The target is a DUF1917-domain-containing protein from Fungi incertae sedis.

Target sequence, possibly a single domain: MTYISKLAMSTSGTAKVSIPTQTFDTYWLWAKSPSKDFVSGPRTGKWMLFYDKSVLDDKWAAVKRLVEQDLLGGVAKCSTAMENPNATSSKSGVIIVYTPDYQDEEDVYRIAAILHEKLDYKKPMYYKTDEQTYAGAYRKTGSTKNHIYRYPPG

Starting minibinder sequence: YDEDYFNEYAAEKKELKVILNRLKKNYGKSLSDFKSVDEFIAFMKKIGNMPPEDLVFRKIVEEFMKKQ

All structures and binding effects described here were computed rather than measured, and would have to be confirmed by experiment.

Trial 1 introduced P51A and L55Y into the starting binder, and predicted affinity was higher. Loop position 51 had no lasting contact with the target either way. In helix 3, L55 had rested against target D130; tyrosine kept that contact and a backbone hydrogen bond to target S40, and also reached G41, P42 and E131. The broad ring probably covered this surface better, although the mutations were not tested separately. Both were carried forward.

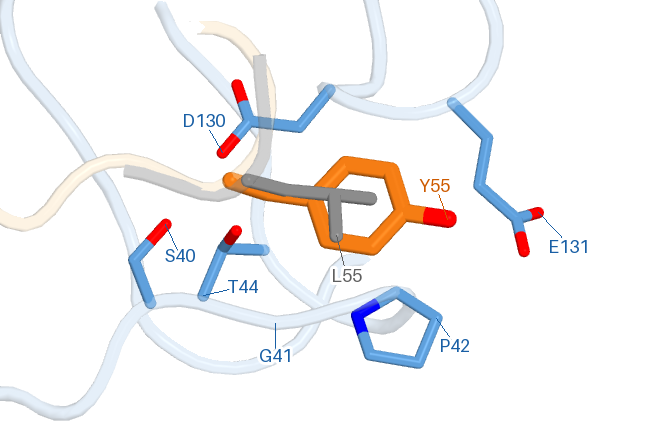
L55Y near target S40, G41, P42, D130 and E131, with the old side chain in gray, the new one in orange and target residues in blue. Throughout, dashed lines are the polar contacts of just the one model drawn; the description keeps to bonds found in a majority of the models.

Trial 2 made I47L in helix 2 and gave a predicted gain. Isoleucine had no persistent target contact, and leucine only grazed target S5 and M9. Elsewhere, binder E12 gained a hydrogen bond to target W28, and binder R58 one to the backbone of target S40, so the benefit may have been indirect. This became the best design so far.

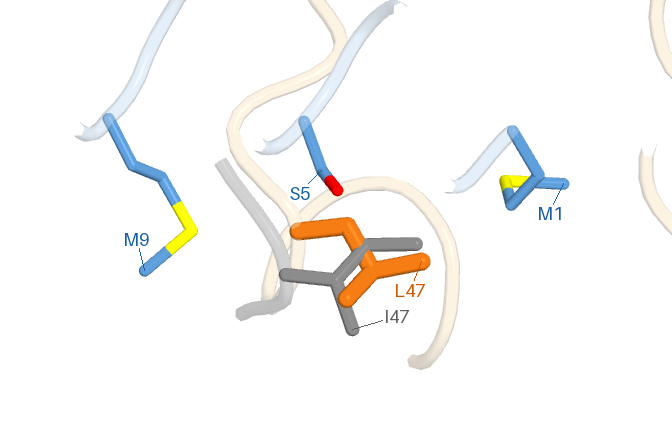
I47L near target M1, S5 and M9.

Trial 3 paired D54E with V56T, at a large predicted loss. Binder loop residue D54 had formed a salt bridge with target K77. The longer glutamate paired with K46 instead and lay against W30 and Y98, close to the negatively charged D130. In helix 3, threonine kept valine's contacts with target T133 and Y134 and added a hydrogen bond to the D130 backbone. Either the rerouted salt bridge or the more polar side chain could have been costly, and neither was kept.

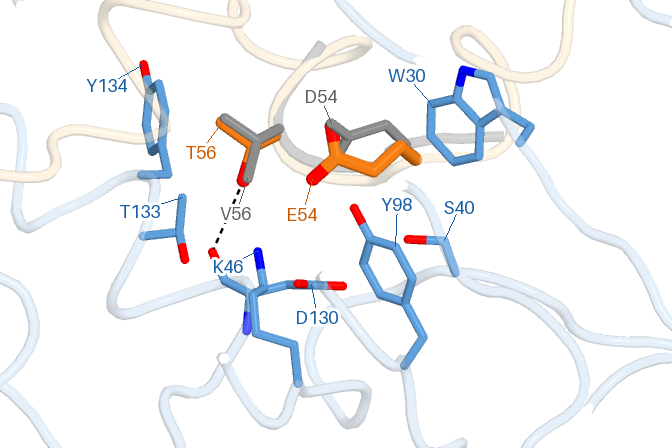
D54E and V56T among target W30, K46, Y98, D130, T133 and Y134.

In trial 4, F6M left predicted affinity much lower. From the binder's N-terminal loop, F6 had nestled among target W28, M48, F50, V94 and I96. Methionine held none of these contacts, the binder moved, and its Y1 lost target S79, S92 and V94. This hydrophobic pocket apparently needed more than a greasy side chain, and suited a rigid, flat ring. F6 was retained.

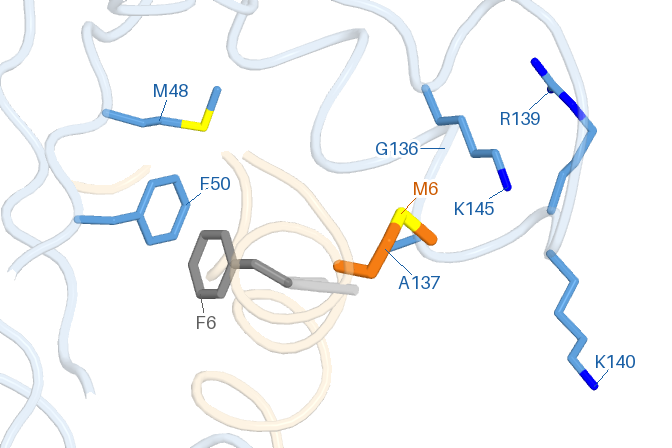
F6M with target M48, F50, G136, A137, R139, K140 and K145.

Trial 5 combined E8I and E15K in helix 1, and the predicted loss was large. Binder E8 had formed salt bridges with target K46 and K77, while binder E15 had leaned against target Y27. The mutant could not be placed reliably, so its contacts were unknown. A hydrocarbon facing lysines may have been unfavorable, but so may the charge reversal at position 15. Both were discarded.

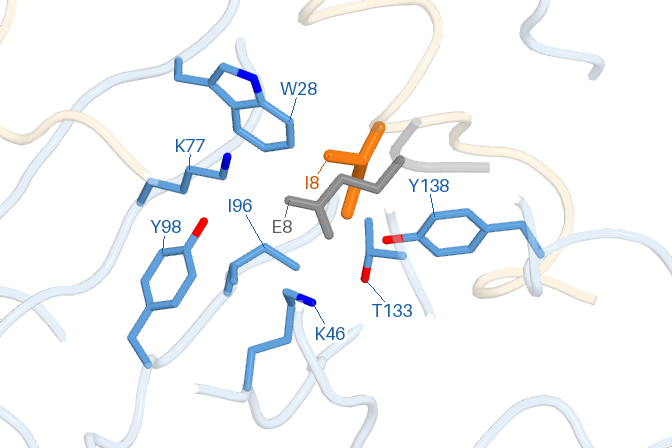
E8I with target W28, K46, K77, I96, Y98 and T133.

With L47K in trial 6, predicted affinity fell. Lysine lacked leucine's light touch on target S5 and M9, and the hydrogen bonds from binder E12 and R58 that had arrived with leucine disappeared. This again suggested that position 47 acted indirectly, perhaps through the binder's own packing. Leucine stayed.

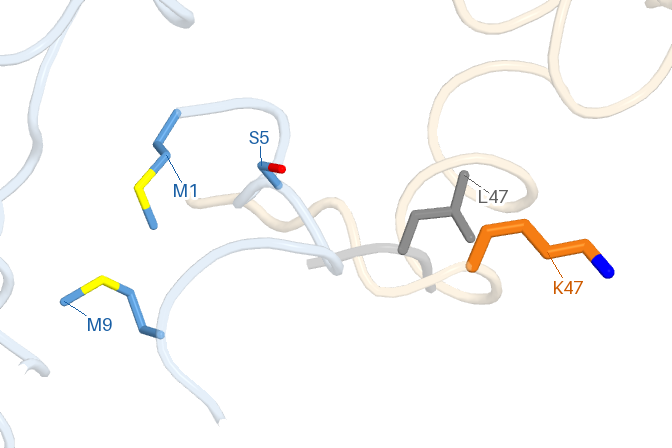
L47K near target M1, S5 and M9.

Trial 7 tested E3K alone and produced a large predicted loss. In the binder's N-terminal loop, E3 had lain against target F50 and T144 and formed a salt bridge with K123. Lysine, which would be expected to repel K123, merely brushed target T88. The binder was repositioned, and its Y1 again left target S79, S92 and V94, suggesting that E3 helped anchor the whole loop. The mutation was dropped.

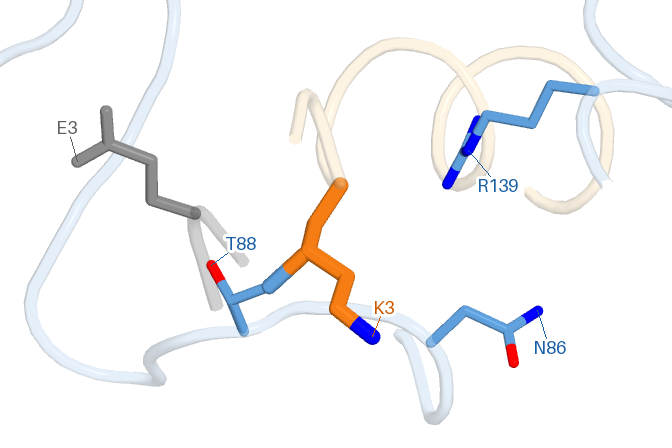
E3K near target N86, T88 and R139, with the old binder overlaid on the new pose.

In trial 8, E3D and Y55N together made predicted affinity far lower. The shorter aspartate still touched target F50 but had no salt bridge to K123. Asparagine at binder position 55 hydrogen-bonded to the target G41 backbone and stayed against D130, but gave up S40 and P42. The binder also sat differently. Reduced reach at either position could explain the result, and neither mutation was adopted.

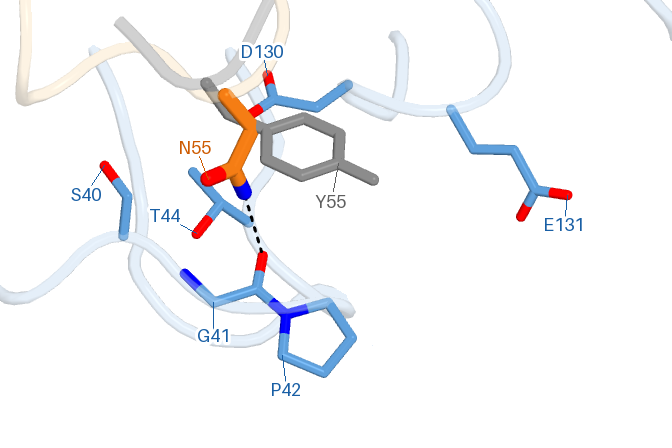
Y55N near target S40, G41, P42, D130 and E131.

Trial 9 brought N7T and L47I, and a large predicted loss followed. Threonine in the binder's N-terminal loop settled against target N86, which asparagine had only skimmed. Returning to isoleucine at 47 undid the gain-producing mutation of trial 2 and removed the faint contacts with target S5 and M9. The binder changed position, but these small local differences did not explain the size of the loss. Both were set aside.

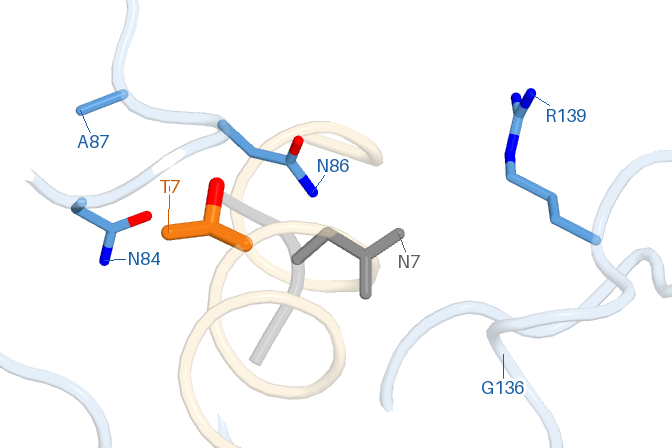
N7T near target N84, N86, A87, G136 and R139.

Trial 10 joined A10L with E63T, for a predicted loss. Leucine in helix 1 made only glancing contact with target N84 and N86. In helix 3, E63 had touched and hydrogen-bonded to target Y134, which the shorter threonine hardly reached, and binder V56 lost contact with that ring too. A looser hold on Y134 was a plausible cause, though it was not isolated. Neither was kept.

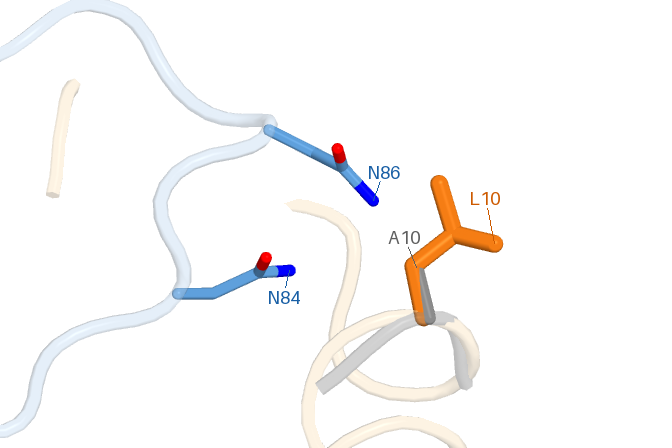
A10L near target N84 and N86.

Trial 11 combined E3D with L47I, and predicted affinity dropped sharply. This time the binder's aspartate kept the salt bridge to target K123 but lost F50 and T144, and binder Y1 lost its backbone hydrogen bond with target S92. Aspartate seemed too short to serve both F50 and K123, although isoleucine at 47, again detached from the target, probably contributed. The best design so far was unchanged.

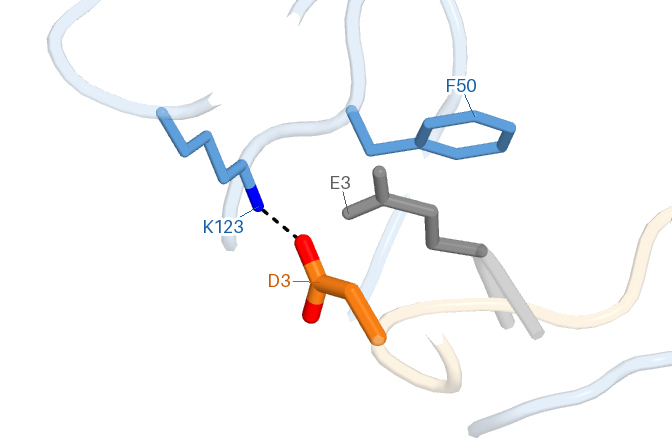
E3D beside target F50 and K123, with the old binder overlaid on the new pose.

In trial 12, E3R and V18A resulted in a large predicted loss. Arginine found no stable partner on the target and, as with lysine, the binder moved and its Y1 was dislodged. In helix 1, alanine scarcely reached target M82, against which valine had rested. The charge reversal fitted trial 7, but the smaller hydrophobic contact may also have mattered. Both were discarded.

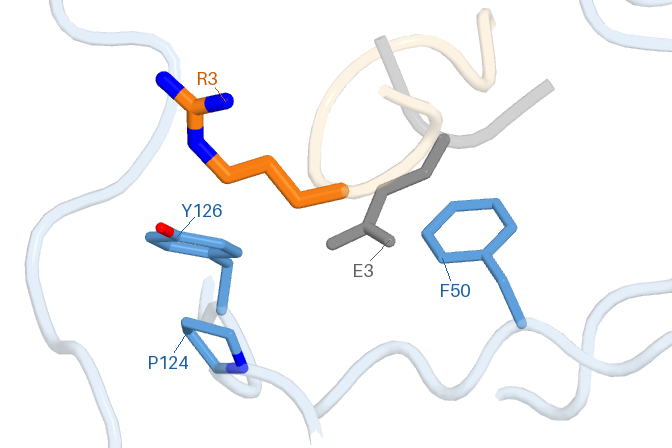
E3R near target F50, P124 and Y126, with the old binder overlaid on the new pose.

Trial 13 tried E3Y with V18I, and predicted affinity was lower. The binder's new tyrosine spread across target M48, F50, Y126 and K128 and hydrogen-bonded to H147, while isoleucine preserved the contact with target M82. However, the K123 salt bridge was gone, as was the backbone hydrogen bond between binder Y1 and target S92. Broader packing may have compensated only in part, and the pair was not carried forward.

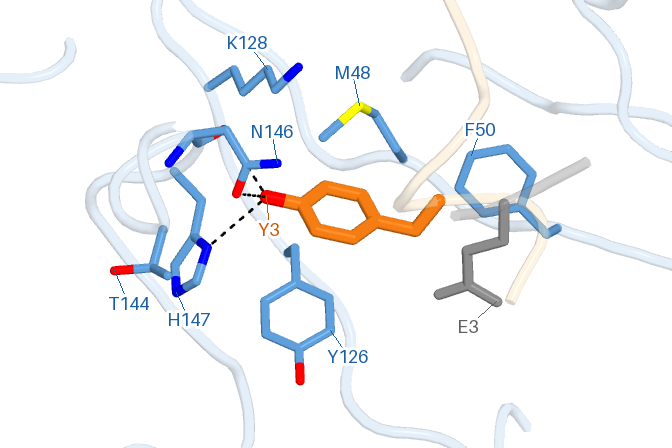
E3Y among target M48, F50, Y126, K128 and H147.

Trial 14 made E3G and A11D, giving a large predicted loss. Glycine had no side chain to offer target F50 or K123 and may have loosened the loop. Aspartate in helix 1, like alanine before it, only brushed target Y27 and W28. The binder adopted a different placement, consistent with losing the E3 anchor, though a charge beside those rings could also have hurt. Neither was retained.

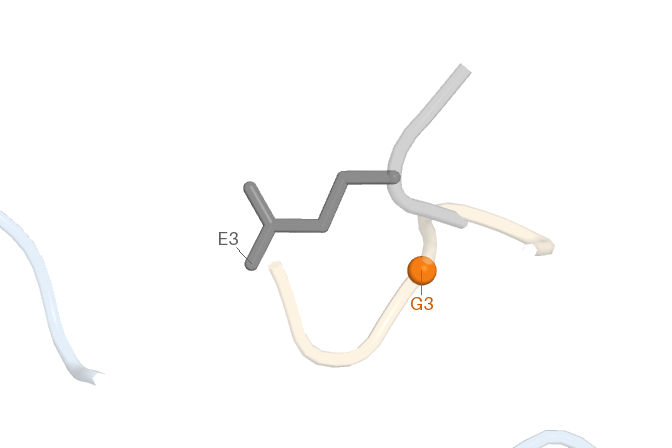
E3G, with the old binder overlaid on the new pose and no target residue close enough to be drawn.

Trial 15 introduced E8Q and E53N, and predicted affinity rose. Binder Q8 replaced the salt bridges to target K46 and K77 with a hydrogen bond to K46, kept T133 and added contact with I96. In the loop before helix 3, position 53 gave up a salt bridge to target K32, but asparagine lay against W30 and its backbone hydrogen-bonded to S40. Binder D54 also gained a hydrogen bond to target Y98. Neutral amides may have fitted these partly hydrophobic surroundings better than acids, although their separate effects were unknown. This became the best design so far.

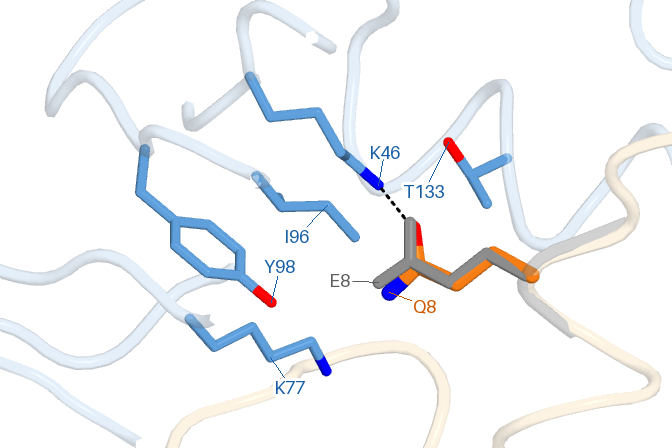
E8Q among target K46, K77, I96, Y98 and T133.

Trial 16 paired Y5F with I19V and showed a predicted loss. Either ring at binder loop position 5 only grazed target G142, and valine in helix 1 picked up just a faint contact with target I4. The contacts did not explain the outcome, and both mutations were dropped.

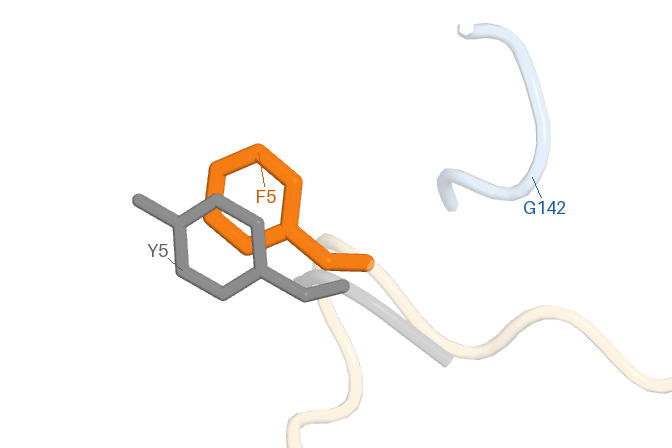
Y5F near target G142.

In trial 17, K14F and R22D, both in helix 1, lowered predicted affinity. Phenylalanine kept lysine's contact with target Y27 and added N84 and P85. Aspartate traded arginine's hydrogen bond to the target D25 backbone for bonds to T2 and the I4 backbone. Meanwhile the binder moved, and its Y1 lost target S79, E83 and S92, which may have outweighed the new contacts. Neither was kept.

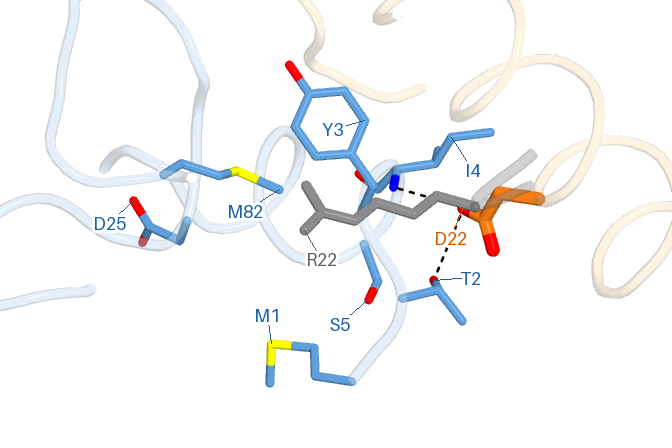
R22D near target T2, Y3, I4, D25 and M82.

The best design overall came from trial 15 and carried E8Q, I47L, P51A, E53N and L55Y. Its predicted affinity was much higher than that of the starting binder, and its interface was modelled with confidence.

Final sequence: YDEDYFNQYAAEKKELKVILNRLKKNYGKSLSDFKSVDEFIAFMKKLGNMAPNDYVFRKIVEEFMKKQ

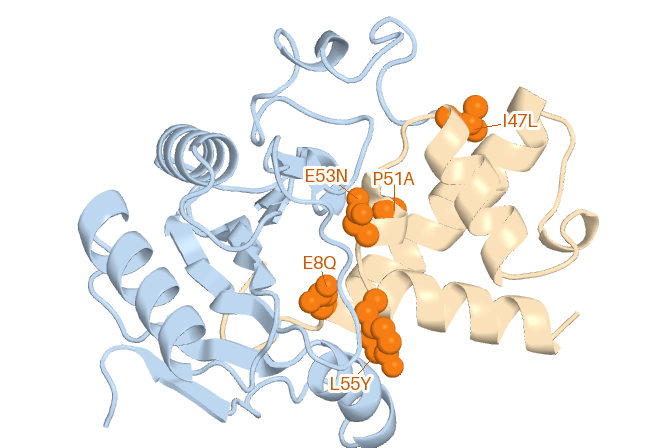
The final complex, with the target in pale blue, the binder in pale orange and side chains that differ from the start as orange spheres.

For this target, the predictions favored a well-seated N-terminal loop on the binder: a phenylalanine at 6 in the pocket of target W28, M48, F50, V94 and I96, a glutamate at 3 spanning target F50 and K123, and Y1 held against target S79, S92 and V94. Along helix 1, the best design placed a polar glutamine at 8 beside target K46, an acid at 12 beside K77 and a hydrophobic side chain at 18 against M82.

Further along the binder, the predictions favored leucine at 47 and, on evidence from paired mutations, asparagine at 53 by target W30 and S40, aspartate at 54 by K77, a broad ring at 55 over G41 and P42, and valine at 56 and glutamate at 63 against Y134. They argued against a positive or shortened side chain at binder position 3, giving up the ring at 6, and adding contacts at the price of unseating Y1.